Designing a nanobody against Stage III sporulation protein D

The surface that the binder covers on Stage III sporulation protein D, from Oscillospiraceae, comes in two parts: the end of a helix where it runs into a loop, and a helical stretch further along the chain. Both mix charged side chains with small or nonpolar ones. The binder is a nanobody, a single antibody domain whose binding loops are called CDR1, CDR2 and CDR3. All structures and binding effects described here are computed, and none has been measured.

The target sequence, which may be one domain of the protein, is: MKERAVRLGEYIAEHGATVRSTARVFGISKSTVHKDISARLPAVQPALYEEVKAIIEKNKQERHIRGGMATKRKYAAQRQREQGR

The starting nanobody is: QVQLVESGGGLVQAGGSLKVSCAASGRTFSKLSIAWFRQAPGKEREFVSGITFSGRTKYADSVKGRFTISRDNTKNTVSLQMDSLKPEDTAVYYCAASELFGFRGLRPENLDYWGQGTQVTVSS

The predicted pose of the binder on its target:
């Protein structure tokens, strides 16, 4: 049986989901999702935690960048580096 | 921009072993999710195995227990060790990569970079 932190992490990793949308789907608060992801998940599945952390950070970066850049979302999944503009 | 080159294919007898490797060029290897697909003549390309940037793995049911995927970020390679080979494993093996994190990065619609393939032939 998978504990909640793992189920939350797997959902985020599978869908590229935000903390907010994940909380809505699981019927729990955003702070509960955040606590499970930040405190519990690294202890039980560190590799999954690394992926989830990367996704959350990418989602924050995409919100910041989205304004002037139409639909170039796939590039935000990259290393968050410049493409040598 | 990522370029992928497969190597290690060849002819092997049923029951034997073979290791295929995927070398990636570019500075982002450690952030890539990498999958192996295979295609036999007259058949559709099918998922074999994949590994995320953090080392989580997936296998098609037909290869579980026989194939092992691994990555070496110091050599910028992903390898597929294939044991207990069967004639049904005969195919061109392709590596493919995604910059998406998580298992969603292993789905074929999200794999943006593909190698040219390496032939694996398993004789009876």
């Amino acid at each position: 049986m998978k504990e909640r932190a793992v189920r939350l992490g797997e959902y985020i990793a599978e869908h590229g989901a935000t903390v907010r949308s994940t909380a809505r789907v699981f019927g729990i608060s955003k702070s509960t999702v955040h606590k499970d992801i930040s405190a519990r998940l690294p202890a039980v599945q560190p590799a999954l935690y690394e992926e989830v952390k990367a996704i959350i950070e990418k989602n924050k970066q995409e919100r910041h960048i989205r304004g002037g850049m139409a639909t170039k979302r796939k590039y935000a999944a990259q290393r968050q580096r410049e493409q040598g503009r | 921009q990522v370029q992928l080159v497969e190597s290690g294919g060849g002819l092997v007898q049923a029951g034997g072993s073979l290791k295929v490797s995927c070398a990636a060029s570019g500075r982002t290897f450690s952030k890539l999710s990498i999958a192996w697909f295979r295609q036999a003549p007259g058949k559709e390309r099918e998922f074999v195995s994949g590994i995320t940037f953090s080392g989580r793995t997936k296998y098609a049911d037909s290869v579980k227990g026989r194939f092992t995927i691994s990555r070496d970020n110091t050599k910028n390679t992903v390898s597929l060790q294939m044991d207990s080979l069967k004639p049904e494993d005969t195919a061109v093996y392709y590596c493919a990569a995604s910059e998406l994190f998580g298992f969603r990065g292993l789905r074929p619609e999200n794999l943006d970079y593909w190698g040219q393939g390496t032939q694996v032939t398993v004789s009876s």

Residues are numbered sequentially along each chain, without an antibody numbering scheme. At the outset, the binder's CDR2 gathers around the target's Glu51, while CDR3 reaches the target's Glu14, Gly16, Ala54 and Ile55. Each step applies script-chosen mutations to the working design, meaning the best so far, and is judged against it.

What happens when the binder's Arg104, in CDR3, is changed to Phe? The arginine lies against the target's Glu14 and Gly16. The mutant is expected to be a much stronger binder and becomes the working design. Phe104 covers the target's Glu14, His15 and Gly16 and forms a backbone-to-backbone hydrogen bond with Ala13. The pose shifts, bringing the binder's Leu100 and Phe101 against the target's Lys58, while the binder's own Lys58 gains a salt bridge to Glu14. Glycine leaves the backbone exposed, and a flat, uncharged ring probably settles there better than a long, charged chain.

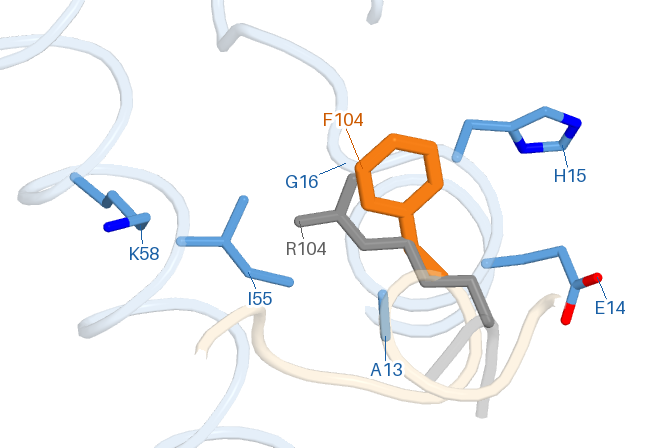
Arg104 to Phe, with the old side chain in gray, the new one in orange, and target residues including Ala13, Glu14, His15 and Gly16 in blue. The close-ups each come from a single predicted structure, whose polar contacts are dashed; the text follows the consensus of the predictions, so the two can differ.

How does the binder fare with Phe104 to Met? The ring being replaced spans the target's Glu14 to Gly16. This mutation is predicted to be highly damaging, and Phe104 stays. No reliable pose emerges, so there are no new contacts to read. Methionine is nonpolar too, but flexible, which suggests that shape matters here beyond greasiness.

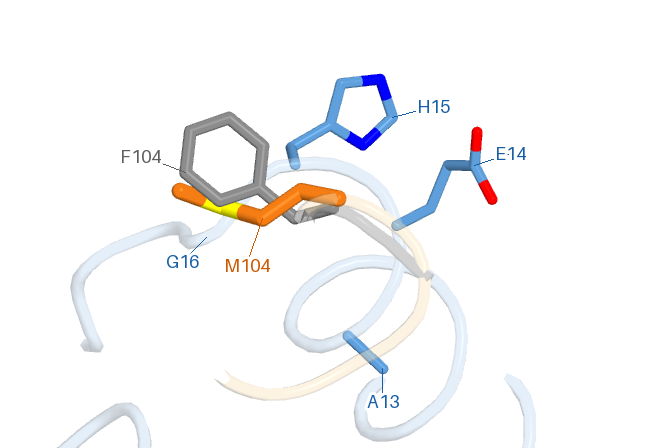
Phe104 to Met, overlaid on the earlier pose beside the target's Ala13 to Gly16.

What comes of pairing Leu100 to Phe with Phe101 to Trp in CDR3? Both original residues touch the target's Lys58, and Phe101 also rests on Ala54 and Ile55. The result is expected to be a far weaker binder and is set aside. In a shifted pose, Phe100 only grazes the helix, and Trp101 meets the target's Gly16, Ile55 and Lys58 but leaves Ala54. The binder's Phe103 loses its backbone hydrogen bond to Ala13. The added bulk may displace the loop, though this step cannot separate the two mutations.

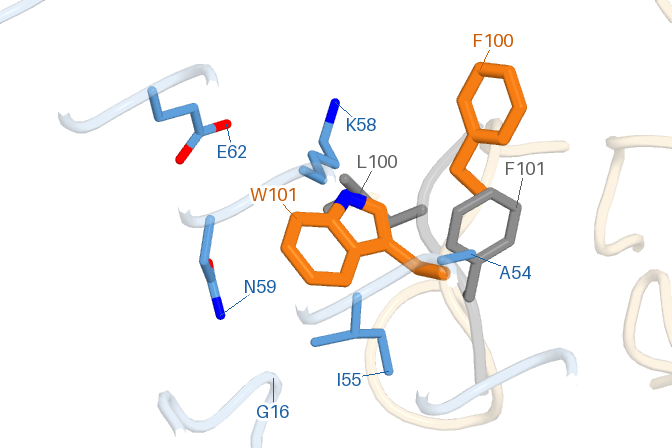
Leu100 to Phe and Phe101 to Trp, near the target's Gly16, Ala54, Ile55 and Lys58.

What is the effect of combining Ser33 to Asp, Phe101 to Ala and Phe104 to Ala? Ser33, in CDR1, has no lasting contact with the target, whereas Phe101 sits on the target's Ala54, Ile55 and Lys58, and Phe104 on Glu14 to Gly16. The combination is predicted to be severely damaging and is dropped. The binder can no longer be placed with confidence. Losing a ring from each part of the site is a plausible cause, but the new aspartate could also contribute.

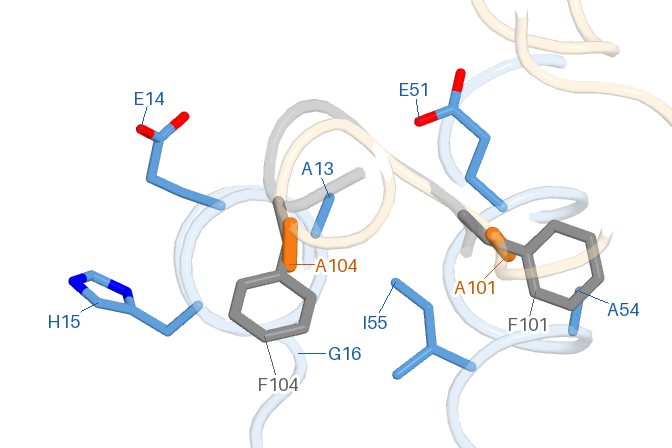
Phe101 to Ala and Phe104 to Ala, with the target's Ala13 to Gly16, Ala54 and Ile55.

In CDR2, what does Arg56 to Met do? The arginine lies along the target's Ala47, Leu48 and Glu51 and forms a salt bridge with Glu51. A much weaker binder is expected, so Arg56 remains. The mutant's position on the target is uncertain. Methionine offers a long nonpolar chain but no positive charge, so the missing salt bridge is the likely explanation.

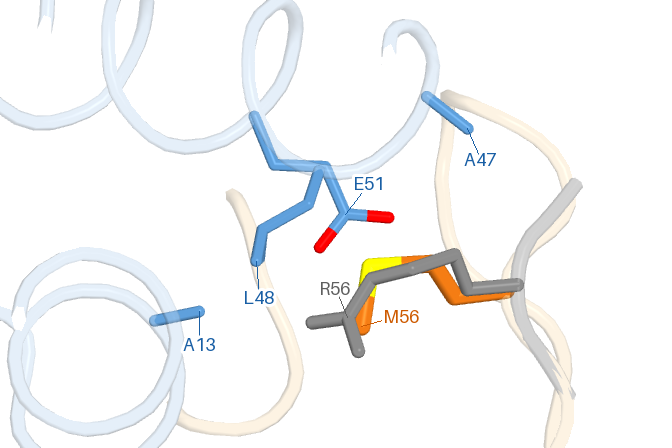
Arg56 to Met, overlaid on the earlier pose near the target's Ala47, Leu48 and Glu51.

How do the binder mutations Ile34 to Met, Lys58 to Arg and Pro108 to Glu work together? Ile34 in CDR1 and Pro108 in CDR3 make no steady contact with the target, while Lys58 in CDR2 pairs with the target's Glu14. The set is predicted to be advantageous, and all three enter the working design. Arg58 keeps the salt bridge, and Met34 and Glu108 still have no regular target partner. Arginine's broad charged tip may suit a carboxylate better, or the other mutations may influence loop shape. The contacts do not settle which matters.

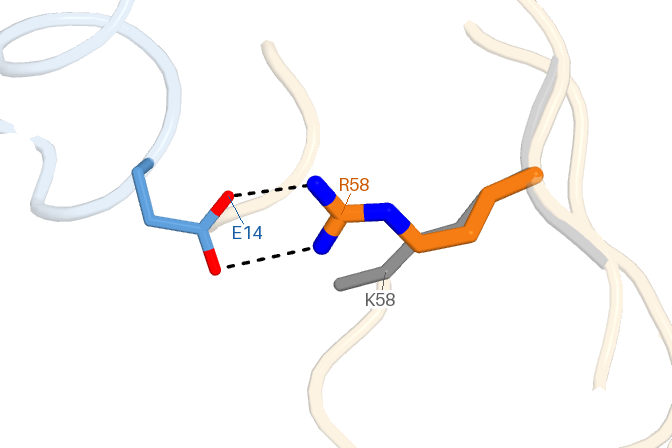
The binder's Lys58 to Arg mutation, beside the target's Glu14.

Where does Ser54 to Gln lead? This CDR2 serine nestles against the target's Ala47 and Glu51, hydrogen bonding to the backbone of the first and also to the second. The variant is expected to be a far weaker binder and is not kept. Gln54 touches the target's Glu50 and Glu51 but makes neither hydrogen bond, and the binder's neighboring Phe53 loses its hold on Glu50, Glu51 and Ala54. The longer side chain probably cannot fit where the small hydroxyl does, and pushes the loop away.

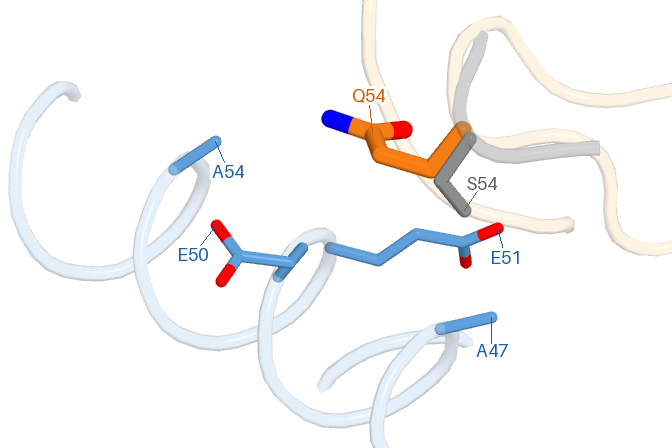
Ser54 to Gln, with the target's Ala47, Glu50, Glu51 and Ala54.

What if CDR3 takes Glu99 to Gln, Gly102 to Tyr and Phe104 to Glu at once? Glu99 brushes the target's Lys58, Gly102 lightly meets Ala13, Glu51 and Ile55, and Phe104 covers Glu14 to Gly16. Together they are predicted to be very damaging, and none is retained. The pose moves, Gln99 has no stable contact, and Tyr102 occupies the target's Glu14 to Gly16 and Ile55. Glu104 touches His15, and its backbone bond goes to Glu14 instead of Ala13. The binder's Phe53, Leu100 and Arg107 also give up contacts. Crowding by the tyrosine and a negative charge near Glu14 are both possible causes.

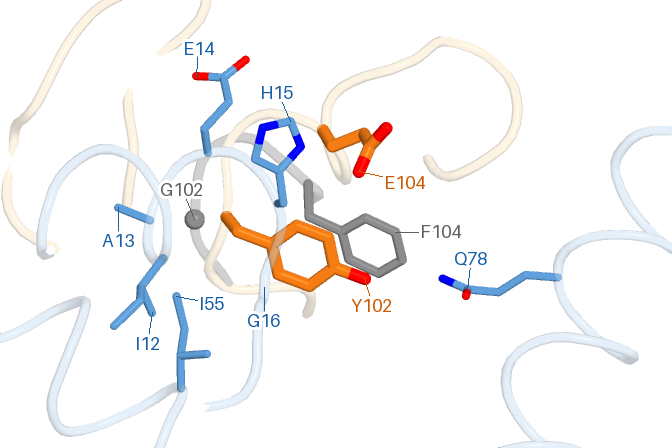
Gly102 to Tyr and Phe104 to Glu, near the target's Ala13 to Gly16 and Ile55.

How does Phe104 to Leu turn out? The phenylalanine again starts out against the target's Glu14, His15 and Gly16, with its backbone bonded to Ala13. The leucine version is expected to be a much weaker binder, leaving the working design as it is. Leu104 keeps the backbone bond, but its packing shrinks to His15. Elsewhere, the binder's Leu100 parts from the target's Lys58, and Arg107 loses a hydrogen bond to His15. A branched side chain seems a poor substitute for the ring's flat face.

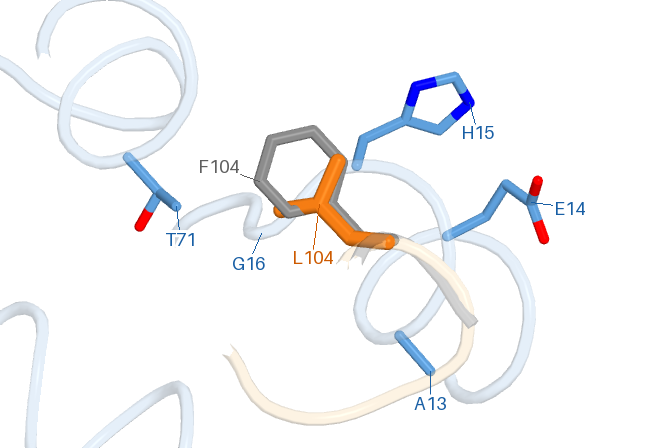
Phe104 to Leu, beside the target's Ala13 to Gly16.

What follows from Thr52 to Ser in CDR2? The threonine touches the target's Glu51 and hydrogen bonds to it. The mutation is predicted to be strongly damaging, so Thr52 is kept. Ser52 makes the same kinds of contact with Glu51, so the contacts do not explain the loss. Threonine's extra methyl group may help hold the hydroxyl or the loop in position.

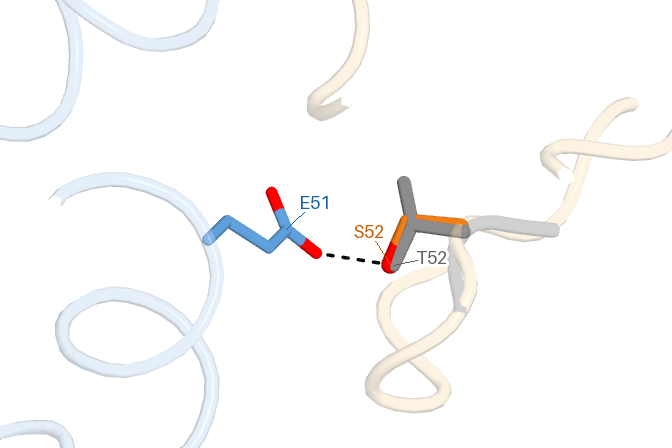
Thr52 to Ser, next to the target's Glu51.

What does Phe103 to Leu mean for the complex? This CDR3 residue forms a backbone-to-backbone hydrogen bond with the target's Ala13. The mutant is expected to be a far weaker binder and is discarded. It yields no trustworthy pose. Leucine has the same backbone groups, so that bond alone cannot account for the result. Perhaps the ring supports the loop shape that presents the backbone to the target.

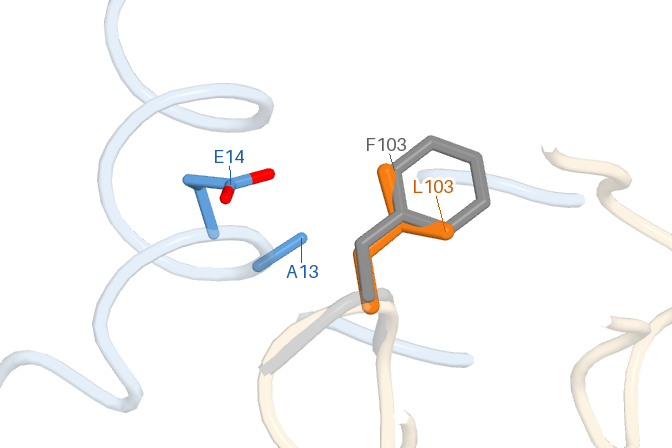
Phe103 to Leu, near the target's Ala13 and Glu14.

How about Phe53 to Met together with Phe104 to Tyr? Phe53, in CDR2, lies across the target's Glu50, Glu51 and Ala54, and Phe104 across Glu14 to Gly16. The pair is predicted to be highly damaging, and both phenylalanines stay. The modelled complex is too uncertain to interpret. Methionine may cover the helix less well, or tyrosine's hydroxyl may lack room, but neither mutation is tested alone.

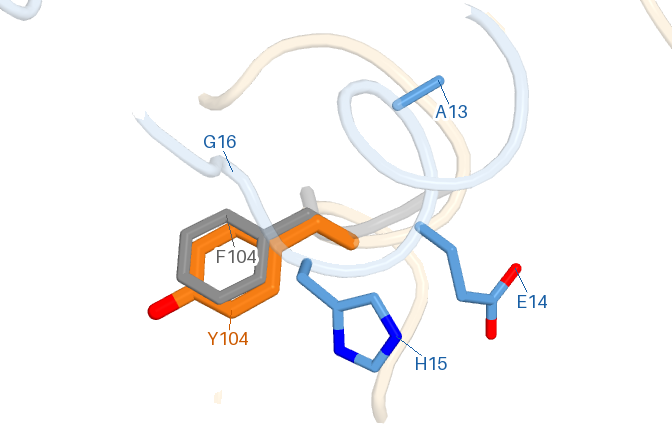
Phe104 to Tyr, with the target's Ala13 to Gly16.

What results when Leu100 to Phe accompanies Leu111 to Met? Within CDR3, Leu100 leans on the target's Lys58, and Leu111 has no persistent target contact. This variant is expected to be a stronger binder and takes over as the working design. Phe100 stays against the target's Lys58, and Met111 makes no steady contact. A ring could offer the lysine a broader surface and attract its positive charge, although Met111 may share the credit. The earlier loss with Phe100 may therefore reflect Trp101 or the crowding of the two together.

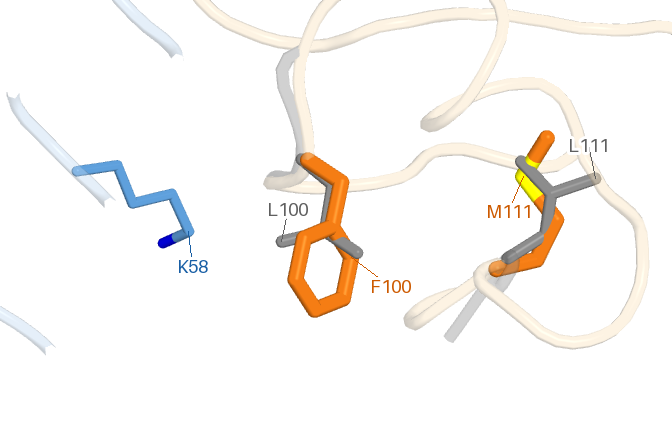
Leu100 to Phe and Leu111 to Met, shown with the target's Lys58.

What changes with the binder's Arg58 to Gln? The arginine forms a salt bridge with the target's Glu14. The mutation is predicted to be damaging, and Arg58 remains. The pose shifts, and Gln58 only skims Glu14. Since lysine and arginine both make the bridge and neutral glutamine cannot, positive charge appears to be what this position needs.

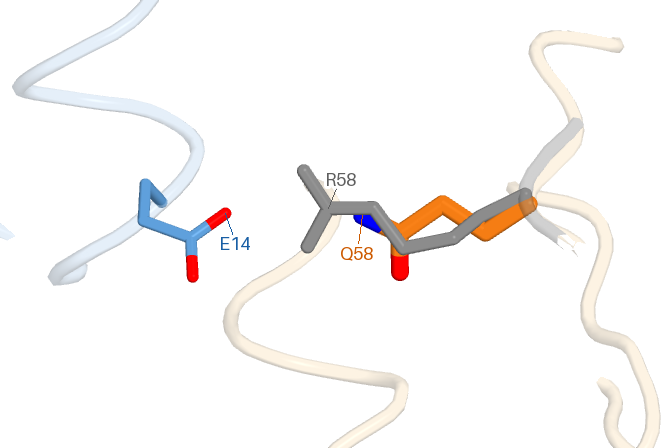
The binder's Arg58 to Gln mutation, beside the target's Glu14.

How does the design respond to Ser54 to Arg? The serine hydrogen bonds to the target's Glu51 and to the backbone of Ala47. The outcome is expected to be a much weaker binder, so the serine is retained. No dependable binding arrangement is found. Nearby glutamates might seem to invite a positive charge, but as with glutamine, the space is probably too tight for a long side chain.

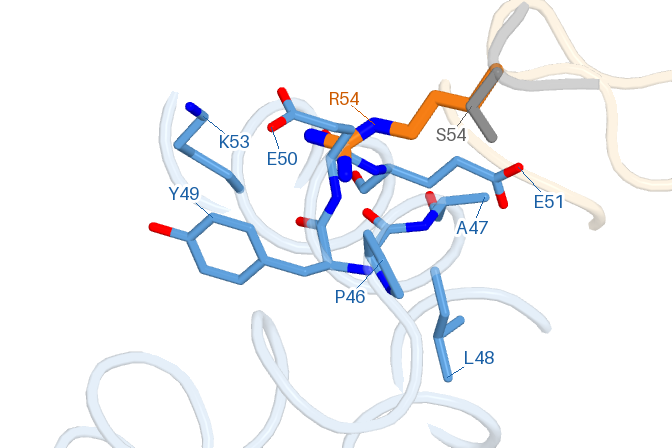
Ser54 to Arg, overlaid on the earlier pose among target residues including Ala47, Glu50 and Glu51.

What do Phe101 to Ala and Phe104 to Val do in combination? The first ring contacts the target's Ala54, Ile55 and Lys58, and the second Glu14 to Gly16. These mutations are predicted to be severely damaging and are left behind. In an altered pose, Ala101 touches the target's Glu51 and Ile55 but no longer Ala54 or Lys58. Val104 retains the Ala13 backbone bond and meets His15 and Gly16, but not Glu14. Both smaller side chains likely bury less surface, though their shares of the loss are unknown.

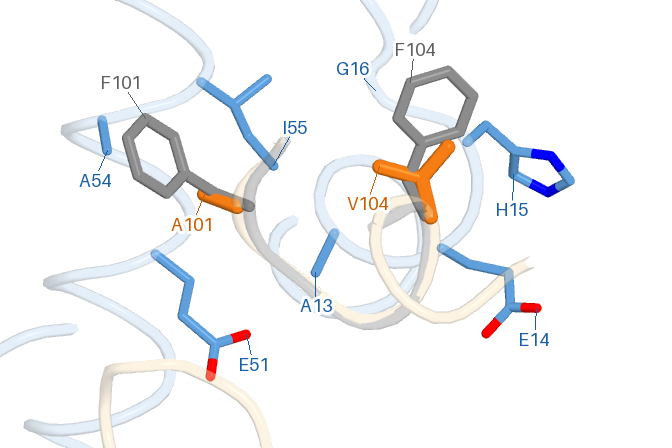
Phe101 to Ala and Phe104 to Val, with the target's Ala13 to Gly16, Glu51, Ala54 and Ile55.

What is the result of Phe104 to Asn? The ring rests on the target's Glu14, His15 and Gly16, next to the backbone bond with Ala13. The mutant is expected to be a weaker binder, and Phe104 is kept. Asn104 preserves that bond and touches His15 and Gly16, but loses the packing against Glu14. The setback is milder than those with methionine or leucine, possibly because the flat amide partly imitates a ring.

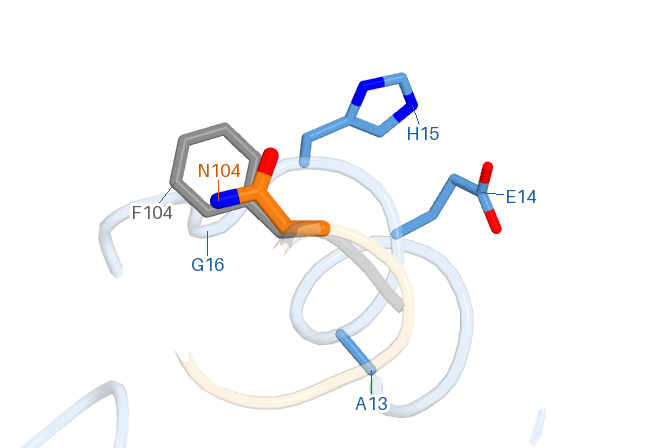
Phe104 to Asn, beside the target's Ala13 to Gly16.

What happens with Thr52 to Asn plus Ser54 to Gly? Both original CDR2 residues hydrogen bond to the target's Glu51, and Ser54 also bonds to the backbone of Ala47. This step is predicted to be very damaging and is not adopted. The binder has no well-defined pose. Removing both hydroxyls probably undoes the bonding around Glu51, but the effects cannot be separated.

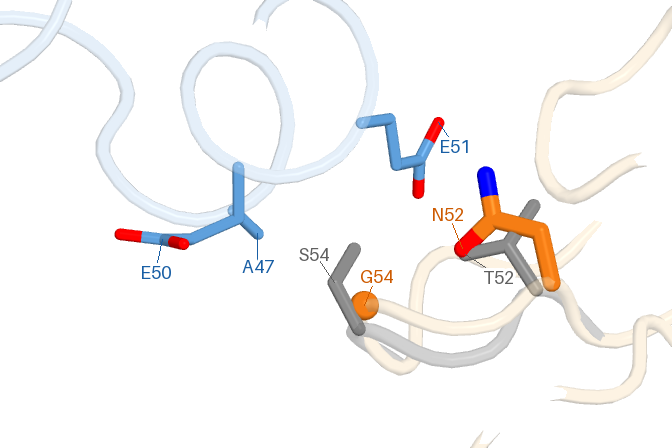
Thr52 to Asn and Ser54 to Gly, overlaid on the earlier pose near the target's Ala47, Glu50 and Glu51.

The best design overall carries Ile34 to Met, Lys58 to Arg, Leu100 to Phe, Arg104 to Phe, Pro108 to Glu and Leu111 to Met. It is expected to be a much stronger binder than the starting nanobody, and its interface is modelled with confidence.

Its sequence is: QVQLVESGGGLVQAGGSLKVSCAASGRTFSKLSMAWFRQAPGKEREFVSGITFSGRTRYADSVKGRFTISRDNTKNTVSLQMDSLKPEDTAVYYCAASEFFGFFGLREENMDYWGQGTQVTVSS

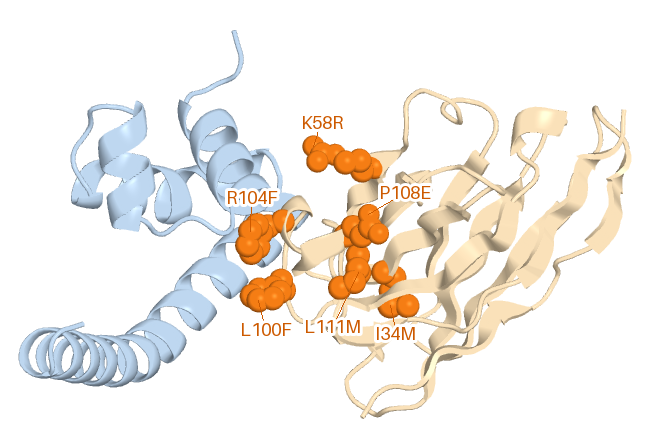
The whole final complex, with the target in pale blue, the binder in pale orange, and side chains that differ from the start as orange spheres.

Around the target's Glu51, the predictions favor hydroxyls from the binder's Thr52 and Ser54 and a positive charge from Arg56, with Phe53 lying alongside. On the target's Ala54, Ile55 and Lys58 they favor the binder's Phe101, joined at the lysine by Phe100, although the evidence for Phe53, Phe100 and Phe101 comes from combined mutations.

At the target's Ala13 to Gly16, they favor phenylalanines at binder positions 103 and 104, with their backbones bonded to Ala13 and the ring of Phe104 covering the end of the helix. The binder's Arg58 supplies a positive partner for Glu14, and Arg107 hydrogen bonds to His15 and the Glu14 backbone. The predictions argue against long side chains at binder position 54, neutral replacements at 56 or 58, and nonaromatic ones at 103 or 104. Even swaps as conservative as Thr52 to Ser or Phe103 to Leu are predicted to cost a great deal on this surface.